# A helical minibinder against the antitoxin HicB

The site on the antitoxin HicB from Sanguibacter asks a binder to do several kinds of chemistry at once. A helix offers nonpolar side chains, neighbouring strands mix a tryptophan with polar groups, and the flanking loops carry both acidic and basic residues. A binder has to cover the greasy parts while finding partners for the polar ones.

Target sequence: MTLYTADAVRDGRWWLLTVDGVGATQSRSLKDAPDAVRGLVSAMQDVDPSTVEVTIHPQIGTDLLEHVEAARESVVRAARLQADAAAQSRAAARELLSIGLTGKDIATILDVSPQRVSQLLAS

Starting binder, 68 residues: MSEKAREILEELKAILQGMYEGNIALQQAIKGVESPEVKEELEEIHDELVEILYRFERLVIRFGRENA

Modelled complex:
């Protein structure tokens, strides 16, 4: 597996895709860009397409790129916090159960539905 | 790969390289076209040329693999 990076610049209704040391091609969309780059690399480097990994770097300006990256980081952070909260809730529910509390008591203490307590204890 | 197959592959790759460069150059030229009707027709031709390029590209890849 060899990783190739393509810089993608919007030019009219096409993306110009440049791969350093290999060449340039075009695709209509960023979604299609990895396939276009794979074809370029495979043809020009005489390699099996299945061994080509592609990363597309859109060149959309530094300020906009920073805003996009911050937004992506926020989504990742929120997902991690949500997963951590679920794990903590499961651990708390199990500990409360271990000291003899009912599911109704656990639901009240954790401020969740009894159905949610059942899900936490089943997982 | 035989010497003849290698020579053919290099010729096909050279043609393909010209197609990448030509399609990119056509797109640049289209940007300067003032007539909306001519510009749109050239855009359509460019779209078709890119599809032909992709088809040719796949054949170049297949040729190289079949003769490896």
């Amino acid at each position: 597996m060899t990783l190739y990076t393509a810089d993608a610049v919007r030019d009219g209704r096409w993306w110009l895709l440049t791969v350093d040391g290999v060449g340039a091609t075009q695709s209509r969309s960023l979604k299609d860009a990895p396939d276009a780059v794979r074809g370029l690399v495979s043809a020009m480097q005489d390699v099996d397409p299945s061994t080509v990994e592609v990363t597309i770097h859109p060149q959309i300006g530094t300020d906009l790129l920073e805003h996009v990256e911050a937004a992506r980081e926020s989504v990742v952070r929120a997902a991690r916090l949500q997963a951590d909260a679920a794990a903590q809730s499961r651990a708390a529910a199990r500990e409360l159960l271990s000291i003899g509390l009912t599911g109704k008591d656990i639901a009240t203490i954790l401020d969740v539905s009894p159905q949610r307590v059942s899900q936490l204890l089943a997982s | 790969m035989s010497e003849k197959a290698r020579e053919i592959l290099e010729e096909l790759k050279a043609i393909l390289q010209g197609m990448y460069e030509g399609n990119i150059a056509l797109q640049q030229a289209i940007k300067g076209v003032e007539s909306p009707e001519v510009k749109e027709e050239l855009e359509e031709i460019h779209d078709e040329l890119v599809e032909i390029l992709y088809r040719f590209e796949r054949l170049v890849i297949r040729f190289g693999r079949e003769n490896a």

The binder presents two helices to this surface, and each mutant is made from, and compared with, the best design so far. All structures and effects on binding described here come from computer prediction rather than experiment.

## The target's acidic loop and Trp14

L9F enlarges a leucine in the binder's first helix that only grazes the target's Asp46. The mutant is predicted to bind far worse and is dropped. It has no reliable bound pose, so its contacts cannot be read. The ring may be too bulky for this position, though that is a guess.

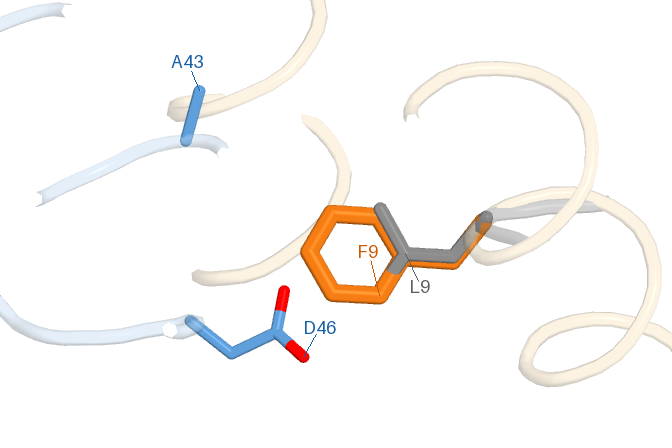
L9F laid onto the earlier design's pose near target Ala43 and Asp46, with the old side chain gray, the new one orange and target residues blue. Here and below, any dashes link polar atoms that lie close in one sampled model; the discussion ignores those that don't recur across predictions.

H46W replaces a histidine in the second helix that rests against the target's Trp14 and hydrogen-bonds to both Trp14 and Gln26. Predicted affinity falls sharply, and the histidine stays. The new tryptophan still lies against Trp14 but forms neither bond. Histidine's compact ring can both donate and accept hydrogen bonds, which probably suits this spot better than extra aromatic surface does.

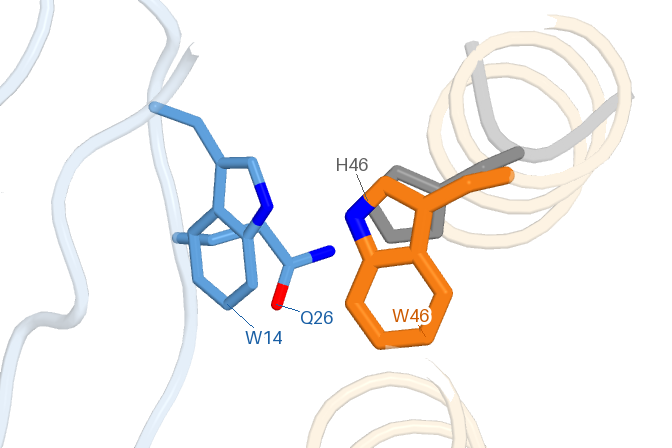
H46W beside target Trp14 and Gln26.

G64R adds a side chain near the end of the second helix, where glycine has no lasting contact with the target. Computed binding goes up, and the mutation is carried forward. Arg64 lies along the target's Asp46, forms a salt bridge with it, and hydrogen-bonds to Ser42 and to the backbone of Ser42 and Val47. Arginine's long reach and multiple donors seem well matched to the oxygens exposed where the target's helix gives way to a loop.

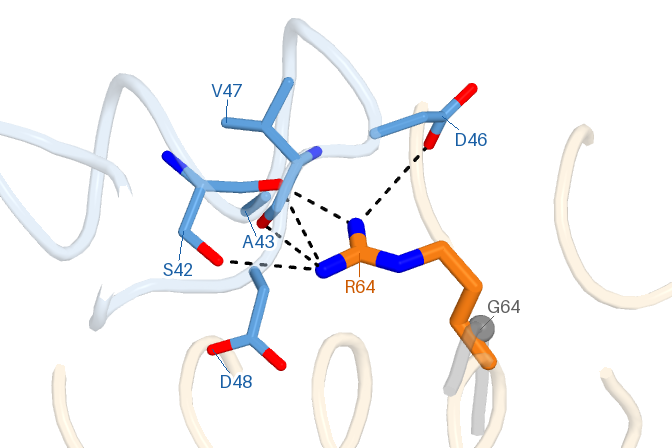
G64R with target Ser42, Ala43, Asp46, Val47 and Asp48.

K13L + E43R alters two charged binder residues. Lys13, in the first helix, leans on the target's Met44 and pairs with Asp46, while Glu43, in the second, lies against the target's Arg13 and pairs with it. The modelled interaction gets weaker, so neither is kept. Leu13 only brushes Ala43 and Met44, Arg43 faces a like charge, and the binder's Asp47 also loses its bridge to Arg13. The lost charge pairs are a plausible cause, but the blame cannot be divided between the mutations.

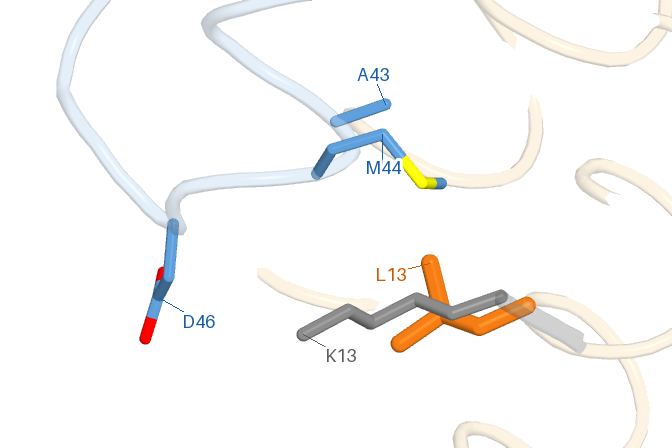
K13L with target Ala43, Met44 and Asp46.

K13V + I61V shortens the same lysine along with the second helix's Ile61, which sits against the target's Ser42, Ala43 and Pro49. This pair is predicted to diminish binding and is set aside. Val13 keeps contact with Met44 but cannot pair with Asp46, and Val61 no longer reaches Ala43. Arg64 also loses some hydrogen bonding. Both mutants lacking Lys13 fare worse, which hints that its charge helps, although neither tests it alone.

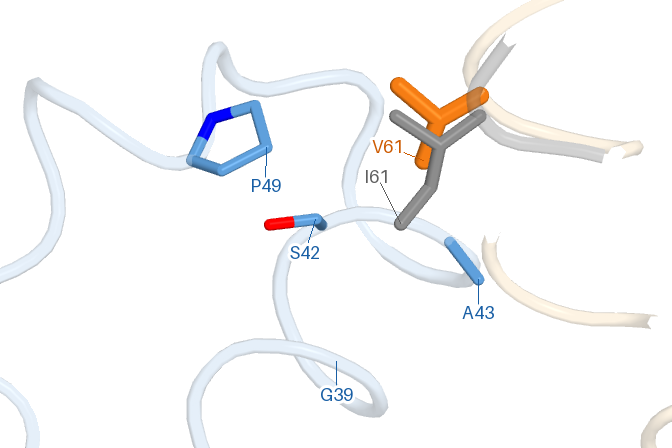
I61V with target Gly39, Ser42, Ala43 and Pro49.

## The target's strand edge and Arg13

A29K + L53Q changes one residue in each binder helix, neither in steady contact with the target. The mutant is predicted to bind better and becomes the best design so far. Lys29 still makes no contact, whereas Gln53 hydrogen-bonds to the target's Thr25. A neutral amide reaching this polar strand residue is the more visible explanation, but an indirect contribution from Lys29 is possible. The gain comes even though the binder's Glu57 loses its hydrogen bond to the backbone of target Leu40.

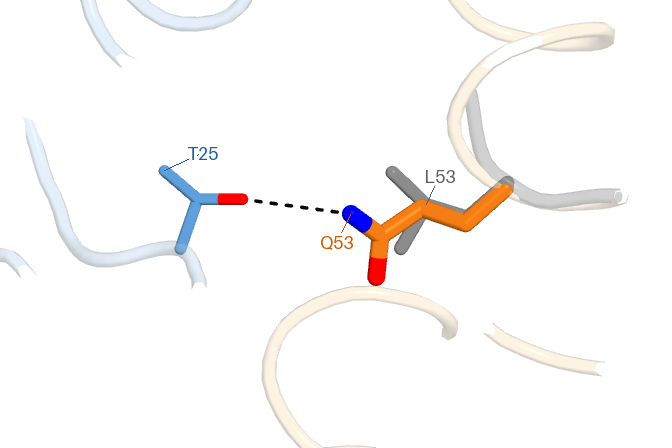
L53Q next to target Thr25.

E43R + D47A removes two acids from the second helix. Glu43 now merely lies against the target's Arg13, while Asp47 bridges to Arg13 and Arg28 and touches Trp14. Predicted affinity rises, and both mutations are retained. Arg43 rests on Arg13 despite their like charges, Ala47 just skims Trp14, and the binder's Glu57 regains its backbone bond. These contacts do not readily explain a gain. Arginines can stack, and partly burying Asp47 may have cost more than its salt bridges returned. Since E43R also appears in a weaker mutant, it cannot be called favorable by itself.

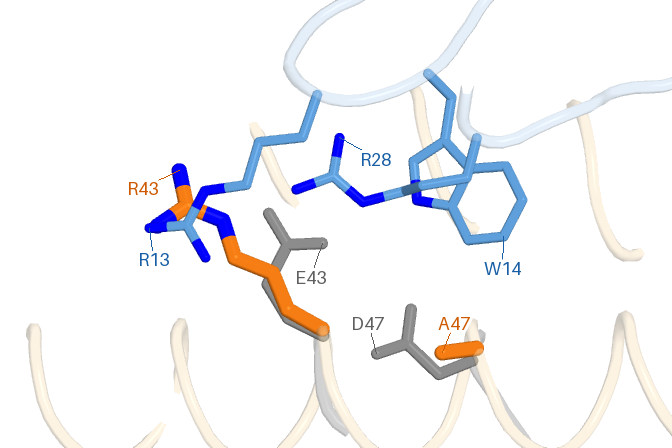
E43R + D47A with target Arg13, Trp14 and Arg28.

## The target's helix and the centre of the interface

L16F + E57H places a ring on each binder helix. The binder's Leu16 lightly touches the target's Ala43 and Met44, while Glu57 lies over Gly39 and hydrogen-bonds to the Leu40 backbone. Computed binding drops steeply, and the pair is discarded. Phe16 meets Leu40 and Met44, and His57 keeps the glutamate's contacts while also pressing on Leu40. However, the binder's Tyr20 loses Met44 and its Ile24 loses Ala24. The added bulk may disturb packing that already fits.

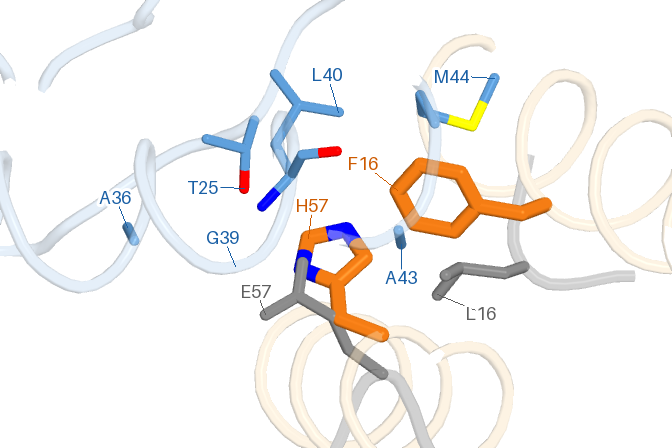
L16F + E57H with target Gly39, Leu40, Ala43 and Met44.

I61L + R64Q alters the binder's isoleucine on target Ser42, Ala43 and Pro49, together with the arginine that engages Ser42, Asp46 and Val47. The modelled interaction gets much weaker, so both original residues remain. Leu61 misses Pro49. Gln64 touches and hydrogen-bonds to Asp46, but lacks the salt bridge and backbone bonds, and the binder's Lys13 loses its bridge too. Given the earlier gain from G64R, losing the arginine probably matters, though the leucine may contribute.

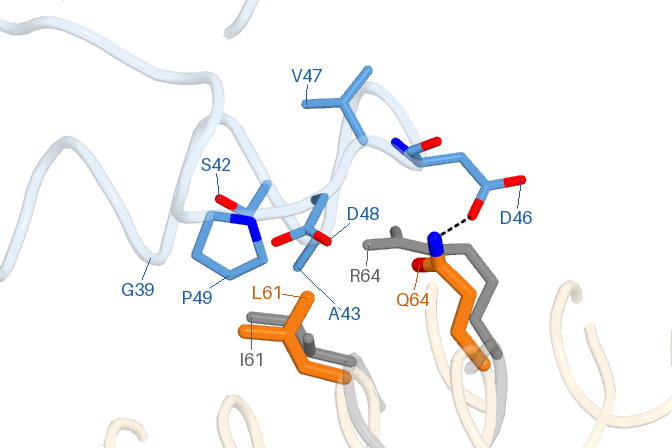
I61L + R64Q with target Ser42, Ala43, Asp46, Val47 and Pro49.

E57M swaps the binder's glutamate over target Gly39 and the Leu40 backbone for a nonpolar chain of similar length. It is predicted to bind worse and is not adopted. Met57 still covers Gly39 but loses the hydrogen bond. A polar group may be preferred here, yet that bond is unlikely to be the whole story: an earlier mutant improves without it, and the His57 mutant fares badly with it.

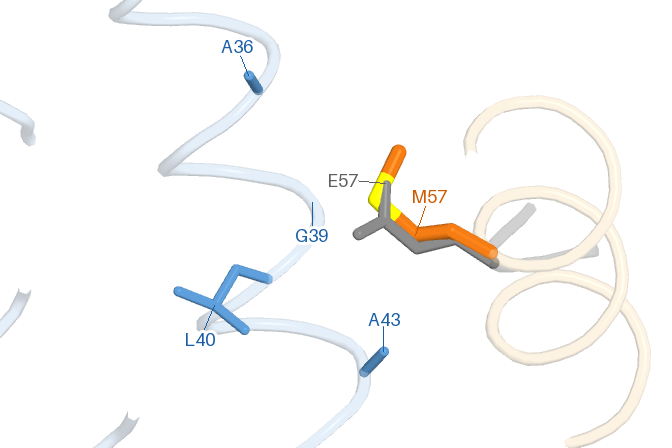
E57M with target Ala36, Gly39, Leu40 and Ala43.

Q53K puts a positive charge in place of the binder's amide that hydrogen-bonds to target Thr25. Predicted affinity falls a long way, and the glutamine stays. Lys53 also bonds to Thr25, so the contacts alone do not account for so large a loss, although the binder's Ile24 does slip off Gln26. Perhaps the lysine sheds water here without finding an acid to compensate.

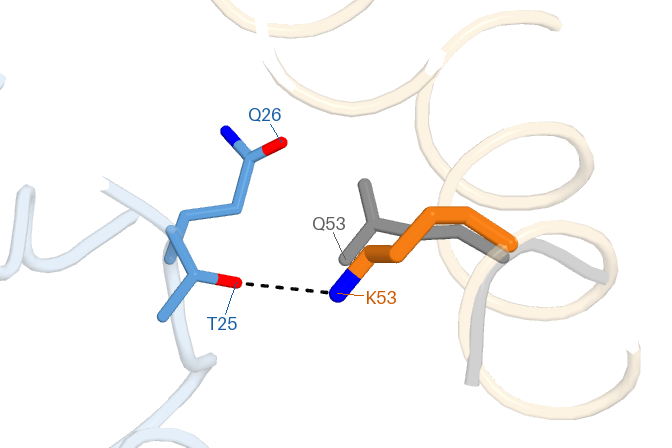
Q53K with target Thr25 and Gln26.

Y20L + I24M changes the middle of the binder's first helix. Tyr20 spans the target's Thr25, Leu40 and Met44, and Ile24 covers its Leu16, Ala24 and Gln26. Computed binding goes down, and the pair is left behind. Leu20 reaches only Leu40, while Met24 trades Gln26 for Thr25. The binder's His46, Glu57 and Arg64 each give up some hydrogen bonding. Losing a ring broad enough to span strand and helix is a likely factor, though it is not isolated.

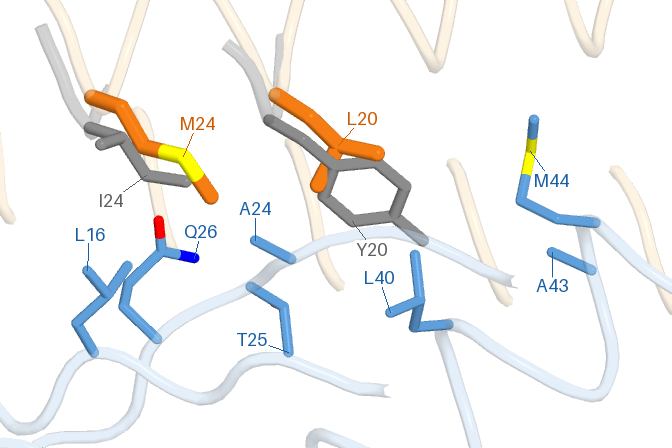
Y20L + I24M with target Leu16, Ala24, Thr25, Gln26, Leu40 and Met44.

I24Q + I61F replaces two binder isoleucines, one on the target's Leu16, Ala24 and Gln26, the other on Ser42, Ala43 and Pro49. The combination is predicted to diminish binding greatly and goes no further. Gln24 touches only Leu16, and Phe61 misses Ala43 despite its size. The binder's Tyr20 also leaves Leu40, and Lys13 loses its salt bridge. An amide on a greasy patch and a ring on a shallow one could each be responsible.

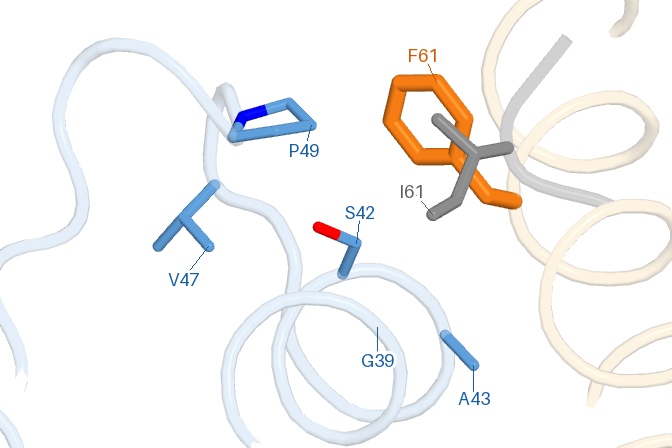
I61F with target Gly39, Ser42, Ala43, Val47 and Pro49.

## The rim and the target's strands

R6N + V50M changes an arginine early in the binder's first helix, paired with target Asp46, and a valine in the second, resting on Trp14. Predicted affinity is essentially unchanged, and the best design so far stands. Asn6 loses the salt bridge, while Met50 keeps Trp14 and extends to Gln26. Either both changes matter little, or a loss and a gain cancel.

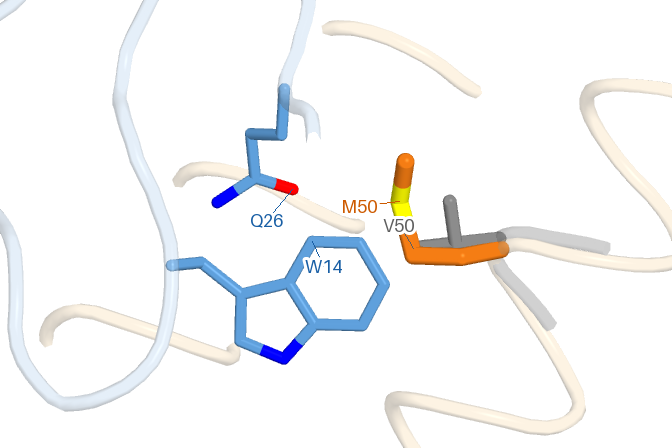
V50M with target Trp14 and Gln26.

Q27Y + K31R alters the far end of the first helix, where Gln27 hydrogen-bonds to the backbone of target Asp11 and Lys31 pairs with its side chain. Computed binding holds about level, so these mutations are not carried forward. Arg31 preserves the salt bridge. Tyr27 lies against Asp11 and Trp14 and bonds to the Arg13 backbone, but the binder's Gln28 and His46 lose their bonds to Asp11 and Trp14 respectively. This looks like an even trade.

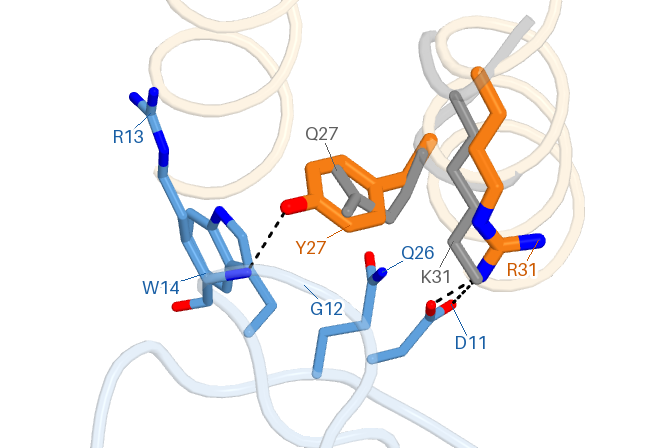
Q27Y + K31R with target Asp11, Gly12, Arg13, Trp14 and Gln26.

Y54I replaces a second-helix tyrosine that hydrogen-bonds to the backbone of target Gln26 and touches Ala36. The modelled interaction gets weaker, and the tyrosine is kept. Ile54 makes no lasting contact with the target, presumably because it has neither the reach nor the hydroxyl.

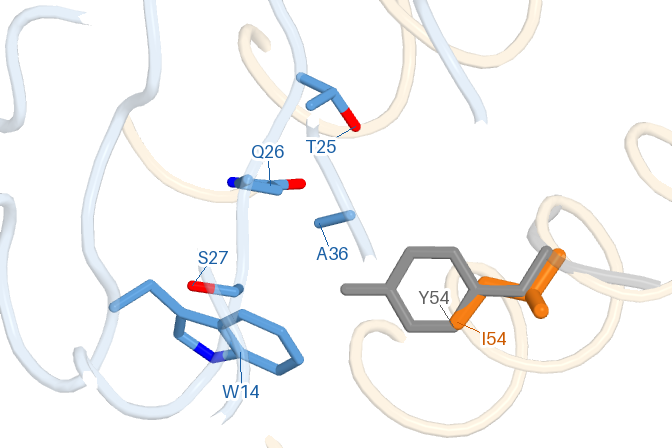
Y54I with target Trp14, Thr25, Gln26, Ser27 and Ala36.

## The whole interface

The best design overall carries A29K + E43R + D47A + L53Q + G64R. It is predicted to bind far better than the starting design, with a confidently modelled interface.

Final sequence: MSEKAREILEELKAILQGMYEGNIALQQKIKGVESPEVKEELREIHAELVEIQYRFERLVIRFRRENA

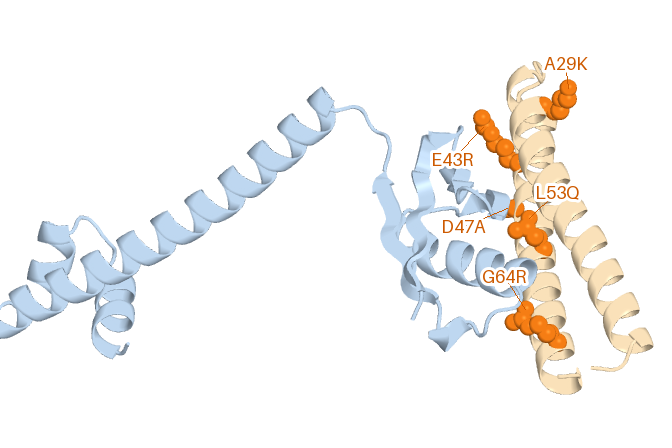
The final complex, with the target pale blue, the binder pale orange and side chains that differ from the start as orange spheres.

The predictions favor a binder that places polar groups precisely around a closely fitted nonpolar centre. Single mutations give the clearest evidence: arginine at binder position 64 for the target's Asp46 and nearby backbone, histidine at 46 for Trp14 and Gln26, neutral glutamine at 53 for Thr25, and tyrosine at 54 for the Gln26 backbone. Glutamate is also preferred to methionine at 57.

Paired mutations suggest, less firmly, keeping the binder's broad Tyr20 and branched Ile24 and Ile61 for packing, and Lys13 for the target's Met44 and Asp46. Binder positions 6, 27, 31 and 50 appear more tolerant, and the acids at 43 and 47 can be replaced together with a predicted gain. The changes to avoid are larger rings at 9 and 46, lysine at 53, and probably added bulk at 16, 57 or 61. On this target, extra contacts or salt bridges do not by themselves mean stronger predicted binding.